The target is a HAD-IA family hydrolase from Bacillaceae. Its site combines a helical patch with neighboring loops, which a 92-residue minibinder faces with two helices and the loop between them.

Target sequence: MFLNILWDLDGTIINSLPSIASGLQKASGKDLDKEKLLSLLKINSYVVFKHFGLDDSIRVHFKEIERNIHPSEKKPFPDIEQILRESNINVIVTHKDKKSAEELLRYWRLDHYFTEILCLEDDNFPRKPEPDSYKYLHNKYHIDLVVGDRELDFIPARTLGIPTCAFQNSAIKADFHINAYKEFDIVKQSLKKES

Starting binder sequence: MNLKLEADFLGYTVTADLTVAPEIRFSEEDIKDIAQTFAWLADDYVEKVEDGELSEDEALEEMEAQFIRYVELVILENGLDPTGEPTLTVTV

Co-folded model of the target and the binder:
């Protein structure tokens, strides 16, 4: 079965958190517990700053470091390319700016797998969780599945009745939960039964 | 175990009842940390509502989801399995 999939970018296709954590280590000048840092970043960045007692000067310095992180440090999750290759249509909805999203995907040679990439501000769409971008893509491509890592990715999908797959996030409501893309066949088999 | 949590949210008090299995016992330090994190998340989501990024209902929903993730982290750090354990009821 060949699926039409709507993807979030950061935290779903691209494993952004390790480079963000390294940037925070550098900006703080402290030997922060990296395992705890990564775990908290998956939850909320404000909680990270409060937990480690990091003030606003570190936040400003971190923004400069984050802006200059090279695409090579933002690796795709393992096995994502196989999923993209096996899909019928892939589209992206992201809050990332278009230049950065395109550079990142081009660097990893993933750009050609995507029929359309919506960078919401640059493409003049309201931000998630407003459903406008999802409605546009669903009307055009008939999306079978939304894959994301945050609640914001799924609110518009639920509004439209599109099945949801949460990646590396057990705490949010979704039709499927996976921790690695090698598990994706279970999702495909379940959707095959429904169709 | 049952914990009652409170936070200020857009000028009113949001309360949450957190329930975990009896064998999951949080230390006094863990309880304080969990309560503080609930308040920190509320502060962040208030900012998102005030900036127009989220509606009030959307912010509460996402705050709840992210808080459950934090409690799961605390359970895991105690050497226990968090799967299916935290139950949260939010009242406004």
């Amino acid at each position: 079965m060949f699926l039409n999939i709507l993807w979030d970018l950061d935290g779903t296709i691209i494993n952004s958190l390790p480079s963000i954590a390294s940037g925070l280590q550098k900006a703080s000048g402290k030997d922060l517990d990296k395992e705890k840092l990564l775990s908290l970043l998956k939850i909320n960045s404000y909680v990270v700053f409060k937990h480690f007692g990091l003030d606003d000067s570190i936040r400003v310095h971190f923004k400069e470091i984050e802006r200059n992180i090279h695409p090579s440090e933002k690796k795709p999750f393992p096995d994502i390319e196989q999923i993209l290759r096996e899909s019928n249509i892939n589209v992206i909805v992201t809050h990332k700016d278009k230049k950065s999203a395109e550079e990142l995907l081009r660097y990893w040679r993933l750009d050609h797998y995507f029929t359309e990439i919506l960078c919401l501000e640059d493409d003049n769409f309201p931000r998630k969780p407003e459903p406008d971008s999802y409605k546009y893509l669903h009307n055009k491509y008939h999306i079978d599945l939304v894959v994301g890592d945050r609640e914001l990715d799924f609110i518009p999908a639920r509004t439209l009745g599109i099945p949801t797959c949460a990646f590396q996030n057990s705490a949010i409501k979704a039709d499927f939960h996976i921790n690695a893309y090698k598990e994706f066949d279970i999702v495909k088999q379940s959707l095959k039964k429904e169709s | 175990m049952n914990l009652k949590l409170e936070a200020d949210f857009l000028g009113y008090t949001v309360t949450a009842d957190l329930t975990v299995a009896p064998e999951i016992r949080f230390s006094e330090e863990d309880i304080k940390d969990i309560a503080q994190t609930f308040a920190w998340l509320a502060d962040d989501y208030v900012e998102k509502v005030e900036d127009g990024e989220l509606s009030e209902d959307e912010a509460l929903e996402e705050m709840e989801a992210q808080f459950i993730r934090y409690v799961e982290l605390v359970i895991l750090e105690n050497g226990l399995d968090p799967t299916g354990e935290p139950t949260l009821t939010v009242t406004v």

All structures and outcomes here come from computation, not from laboratory measurement. Each round makes its swaps in the binder, starting from the best design so far, and is judged against that design.

## Round 1: positions 40, 61 and 66

In the model, does swapping tryptophan 40 to aspartate, glutamate 61 to glutamine and glutamine 66 to isoleucine tighten or loosen the complex?

It loosens it greatly, so the start is kept. On the binder's first helix, Trp40 originally rests against target Tyr46, Lys50 and His51. On the second, Glu61 pairs with target Arg158, and Gln66 hydrogen-bonds to the target backbone. The variant cannot be placed reliably, and no single swap can be blamed from this round.

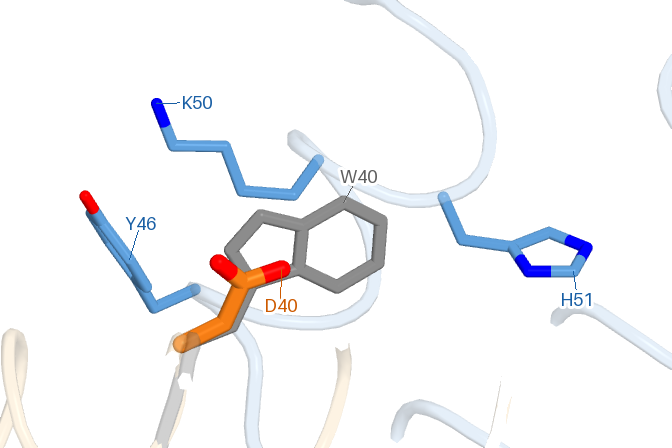
Tryptophan 40 to aspartate, overlaid on the earlier pose, with the old side chain gray, the new one orange, and target Tyr46, Lys50 and His51 blue. Only one of the repeated predictions is pictured each time, with dashes for its possible hydrogen bonds; the text goes by what most predictions agree on, which may be fewer bonds.

## Round 2: position 66

What happens to binding when the binder carries only glutamine 66 to isoleucine?

Predicted binding deteriorates sharply, and the start stands. Binder Gln66 hydrogen-bonds to the backbone of target Lys42 and Ile43, whereas the variant finds no dependable pose. Isoleucine's side chain cannot form hydrogen bonds, which suggests that this position needs a polar group.

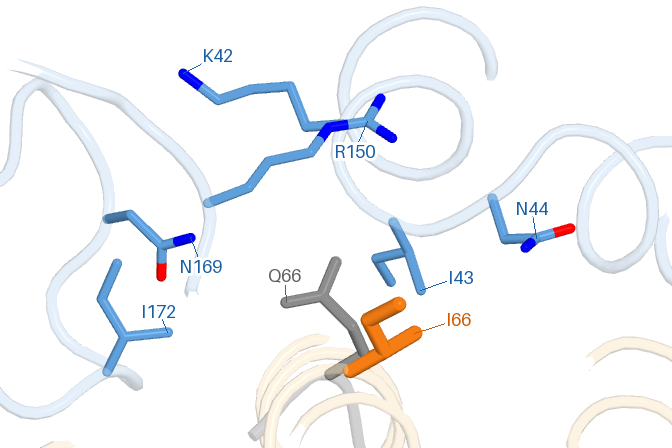
Glutamine 66 to isoleucine, with target Lys42, Ile43, Asn44 and Arg150.

## Round 3: positions 36 and 40

Up, down, or flat: predicted binding after glutamine 36 to glutamate and tryptophan 40 to phenylalanine?

Far down, and both swaps are dropped. The model settles on no trustworthy arrangement. Binder Gln36 has no consistent target contact, while Trp40 spans target Tyr46, Lys50 and His51. The smaller ring is therefore a plausible cause, though the added charge cannot be excluded.

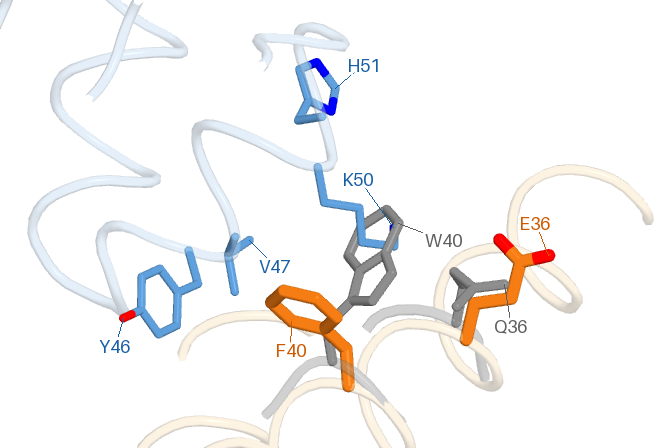
Tryptophan 40 to phenylalanine and glutamine 36 to glutamate, with target Tyr46, Val47, Lys50 and His51.

## Round 4: position 43

Does aspartate 43 to glutamate tighten or loosen the modelled complex?

It tightens it greatly, making this the best design so far. On the binder's first helix, Asp43 only grazes target Tyr46, but Glu43 lies against it and forms a hydrogen bond. The extra methylene probably supplies the reach. Binder Glu62 also gains hydrogen bonds to the backbone of target Glu151 and Leu152.

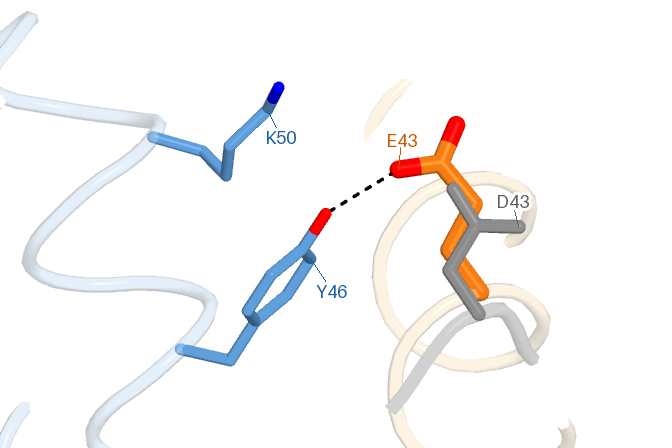
Aspartate 43 to glutamate, with target Tyr46 and Lys50.

## Round 5: position 41

How does binding respond to leucine 41 to phenylalanine?

Predicted binding stays about level, and leucine is retained. Binder Leu41, on the first helix, touches target Asn44 and Val47; phenylalanine keeps both and adds Ile43. Among other changes, binder Glu62 loses its new backbone bonds, so gains and losses may cancel.

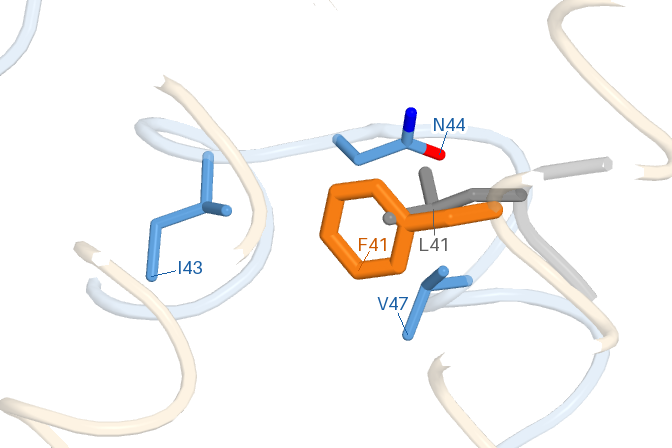
Leucine 41 to phenylalanine, with target Ile43, Asn44 and Val47.

## Round 6: position 69

Is computed binding up, down, or flat after arginine 69 to histidine?

Steeply down, so arginine stays. From the binder's second helix, Arg69 hydrogen-bonds to target Asn169 and the backbone of Lys42 and Gln168, while lying against Ile43 and Ala171. The variant has no reliable pose. Histidine, shorter and mostly uncharged, probably cannot bridge these stretches of the target.

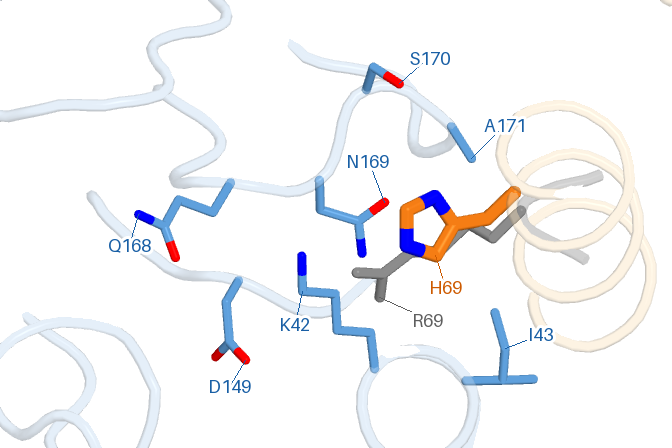
Arginine 69 to histidine, with target Lys42, Ile43, Gln168 and Asn169.

## Round 7: position 66

In the model, does glutamine 66 to aspartate tighten or loosen the complex?

It tightens it, and the swap is carried forward. Binder Asp66 gives up glutamine's bond to the backbone of target Ile43 but still touches that residue. It adds a hydrogen bond to target Asn44 and a salt bridge to Arg150. Unlike isoleucine, a carboxylate seems able to engage this polar neighborhood.

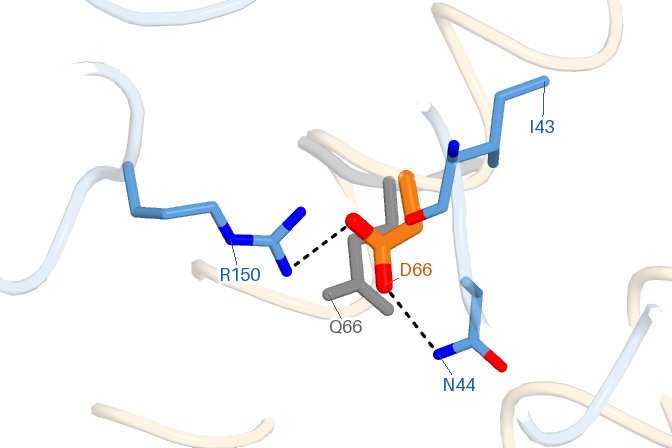
Glutamine 66 to aspartate, with target Ile43, Asn44 and Arg150.

## Round 8: position 41

What happens to binding with leucine 41 to alanine?

It is predicted to deteriorate badly, and the swap is rejected. Binder Ala41 loses leucine's contacts with target Asn44 and Val47, meeting Tyr46 in a shifted pose. Binder Thr37 and Trp40 also leave target Val47. Since phenylalanine is tolerated, hydrophobic bulk here probably seats the first helix.

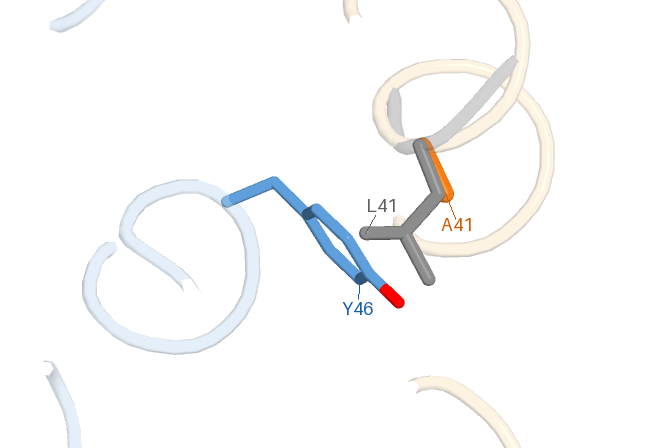
Leucine 41 to alanine, with target Tyr46 and the old binder overlaid on the new pose.

## Round 9: positions 72 and 73

Up, down, or flat: expected binding after glutamate 72 to threonine and leucine 73 to alanine?

Far down, so neither is kept. On the binder's second helix, position 72 trades a hydrogen bond with target Ser170 for contact with Ala171. Binder Ala73 scarcely reaches target Ser39 and Ile43, where leucine sits snugly. The binder shifts, and its Glu62 loses a salt bridge to target Arg150. Either shortened side chain could be responsible.

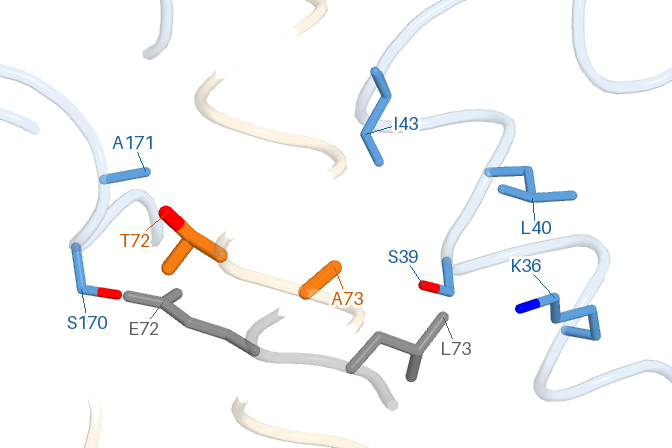
Leucine 73 to alanine and glutamate 72 to threonine, with target Ser39, Ile43, Ser170 and Ala171.

## Round 10: positions 68 and 72

Do isoleucine 68 to arginine and glutamate 72 to tryptophan tighten or loosen the computed complex?

They tighten it, and both join the best design so far. Binder Arg68 touches target Ala171, as isoleucine does. Binder Trp72 replaces the hydrogen bond to target Ser170 with packing across Ser170 and Ala171, so that bond appears dispensable. Binder Arg69 also gains a bond to the backbone of target Asp149. A broad ring may suit this loop, but neither swap is tested alone.

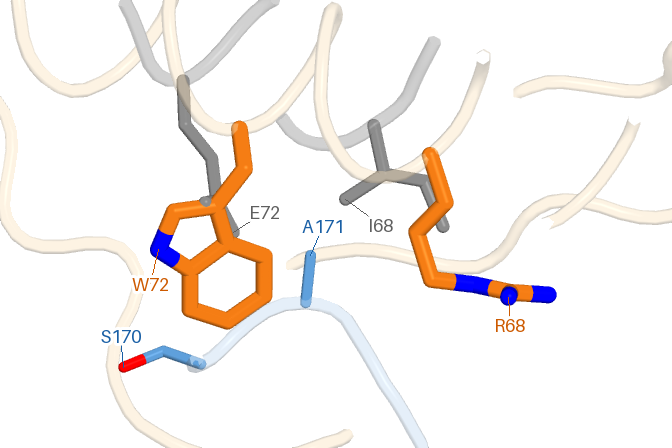
Glutamate 72 to tryptophan and isoleucine 68 to arginine, with target Ser170 and Ala171.

## Round 11: positions 58, 61 and 66

What happens to binding when the binder carries glutamate 58 to serine, glutamate 61 to alanine and aspartate 66 to glutamine?

Predicted binding improves, and all three are kept. Binder Glu58 sits near the like charge of target Glu130, whereas Ser58 rests on target Pro129. Position 61 makes little contact either way. Binder Gln66 exchanges aspartate's links to target Asn44 and Arg150 for backbone bonds to Lys42 and Ile43, and binder Glu53 gains a salt bridge with target Arg127. Reduced repulsion may explain the gain; the round does not show that glutamine itself beats aspartate.

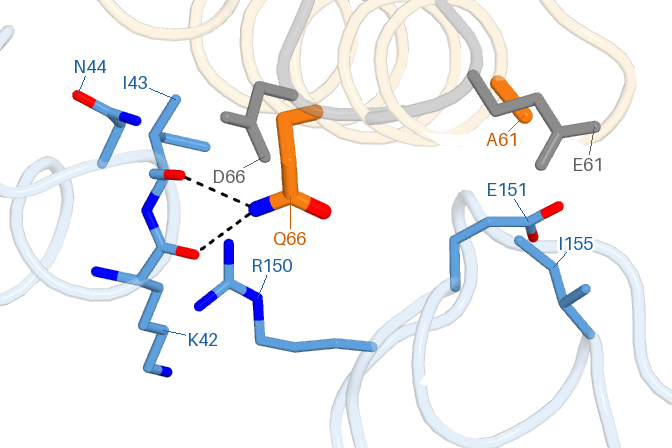
Aspartate 66 to glutamine and glutamate 61 to alanine, with target Lys42, Ile43, Asn44, Arg150, Glu151 and Ile155.

## Round 12: positions 54 and 69

Does predicted binding go up, go down, or stay flat after leucine 54 to arginine and arginine 69 to lysine?

It goes down, and both are discarded. In the binder's loop, Arg54 loses leucine's contact with target Leu152 and approaches the like charge of target Arg127, whose salt bridge with binder Glu53 disappears. Binder Lys69 keeps the backbone bond to target Lys42 but loses those to Asp149 and Gln168. Both changes plausibly contribute.

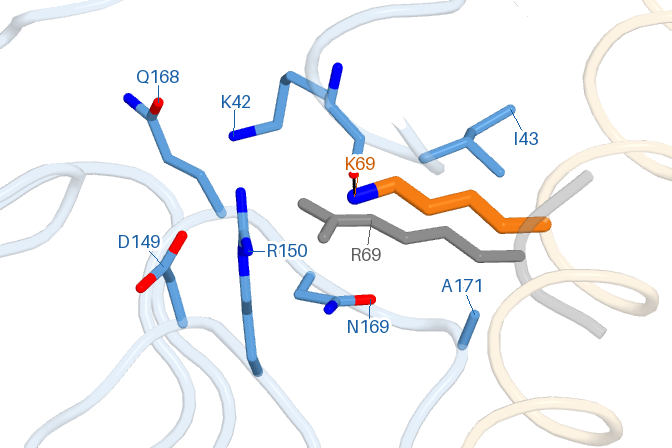
Arginine 69 to lysine, with target Lys42, Asp149 and Gln168.

## Round 13: positions 69 and 73

In the model, do arginine 69 to isoleucine and leucine 73 to alanine tighten or loosen the complex?

They loosen it severely and are dropped. Binder Ile69 touches only target Ile43, with none of arginine's hydrogen bonds, and position 73 moves from target Ser39 to Val47. The binder docks differently, perhaps because two anchors are weakened together.

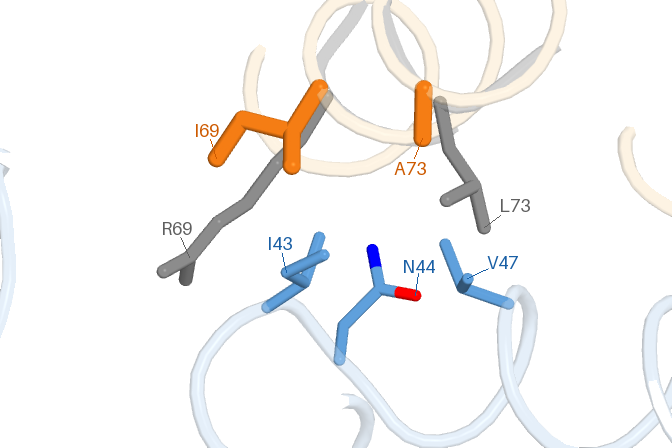
Arginine 69 to isoleucine and leucine 73 to alanine, with target Ile43, Asn44 and Val47 and the old binder overlaid on the new pose.

## Round 14: positions 61 and 69

How does binding fare with alanine 61 to glutamine and arginine 69 to leucine?

Computed binding deteriorates greatly, so neither is adopted. Binder position 61 remains marginal, just brushing target Ile155. Binder Leu69 contacts target Ile43, Ala171 and Ile172 but cannot make arginine's three backbone bonds. That loss is the likelier cause, although the swaps are not separated.

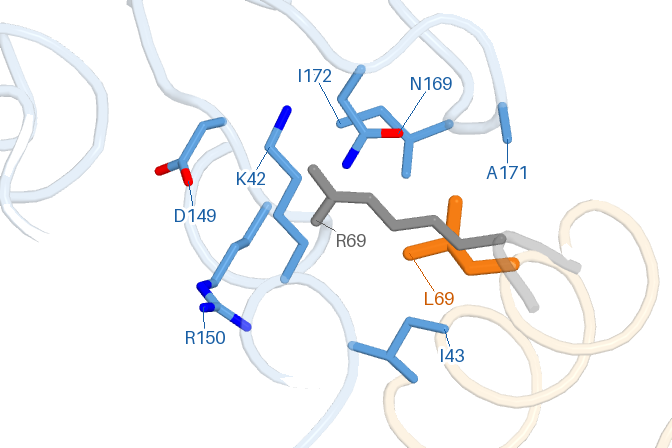
Arginine 69 to leucine, with target Lys42, Ile43, Ala171 and Ile172.

## Round 15: positions 43, 61 and 69

Up, down, or flat: modelled binding after glutamate 43 to glutamine, alanine 61 to leucine and arginine 69 to valine?

Far down, and none is kept. Binder Gln43 preserves the contacts with target Tyr46, and Leu61 hardly meets the target. Binder Val69 touches target Ile43 and Ile172 without hydrogen bonding, the pose moves, and binder Glu62 loses its salt bridge to target Arg150. Removing arginine is again the probable, though unisolated, explanation.

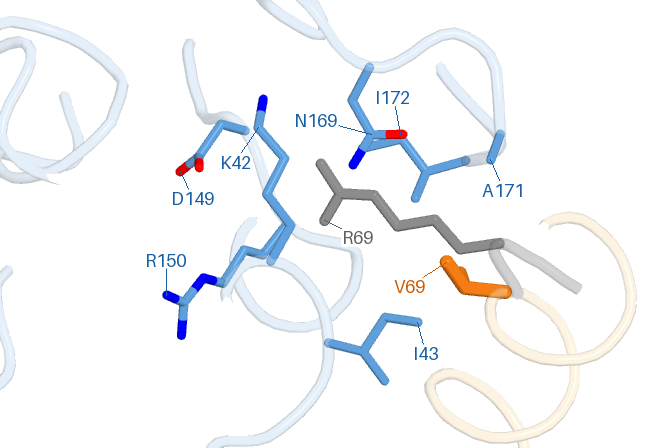
Arginine 69 to valine, with target Lys42, Ile43, Arg150 and Ile172.

## What the target wants

The best design overall comes from round 11 and is predicted to bind far better than the start, with a confidently modelled interface. It differs from the start by Glu43, Ser58, Ala61, Arg68 and Trp72.

Final binder sequence: MNLKLEADFLGYTVTADLTVAPEIRFSEEDIKDIAQTFAWLAEDYVEKVEDGELSEDSALAEMEAQFRRYVWLVILENGLDPTGEPTLTVTV

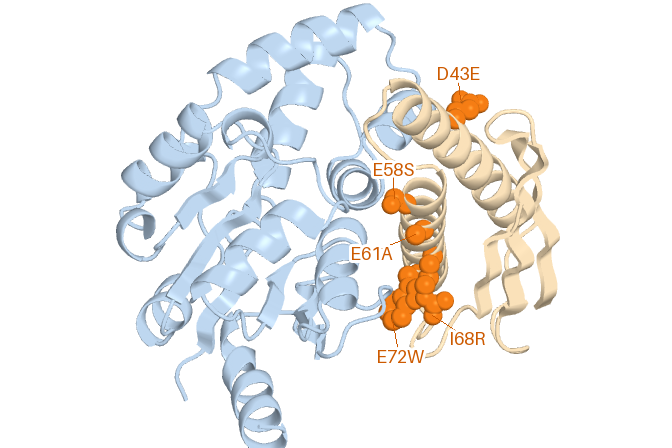
The whole final complex, with the target pale blue, the binder pale orange and side chains that differ from the start as orange spheres.

On the binder's first helix, the predictions favor a bulky hydrophobic residue at 41 against target Val47, and a side chain at 43 long enough to hydrogen-bond to target Tyr46. Binder Trp40 also appears important, though it is never changed alone.

On the second helix, they favor arginine at 69 for its several bonds to the target backbone, and glutamine or aspartate at 66. Combined swaps support Arg68 with Trp72 beside target Ala171, leucine at 73, and small neutral residues at 58 and 61.

The predictions argue against alanine at 41, isoleucine at 66 and replacing binder Arg69. More tentatively, they discourage placing like charges beside target Arg127 or Glu130.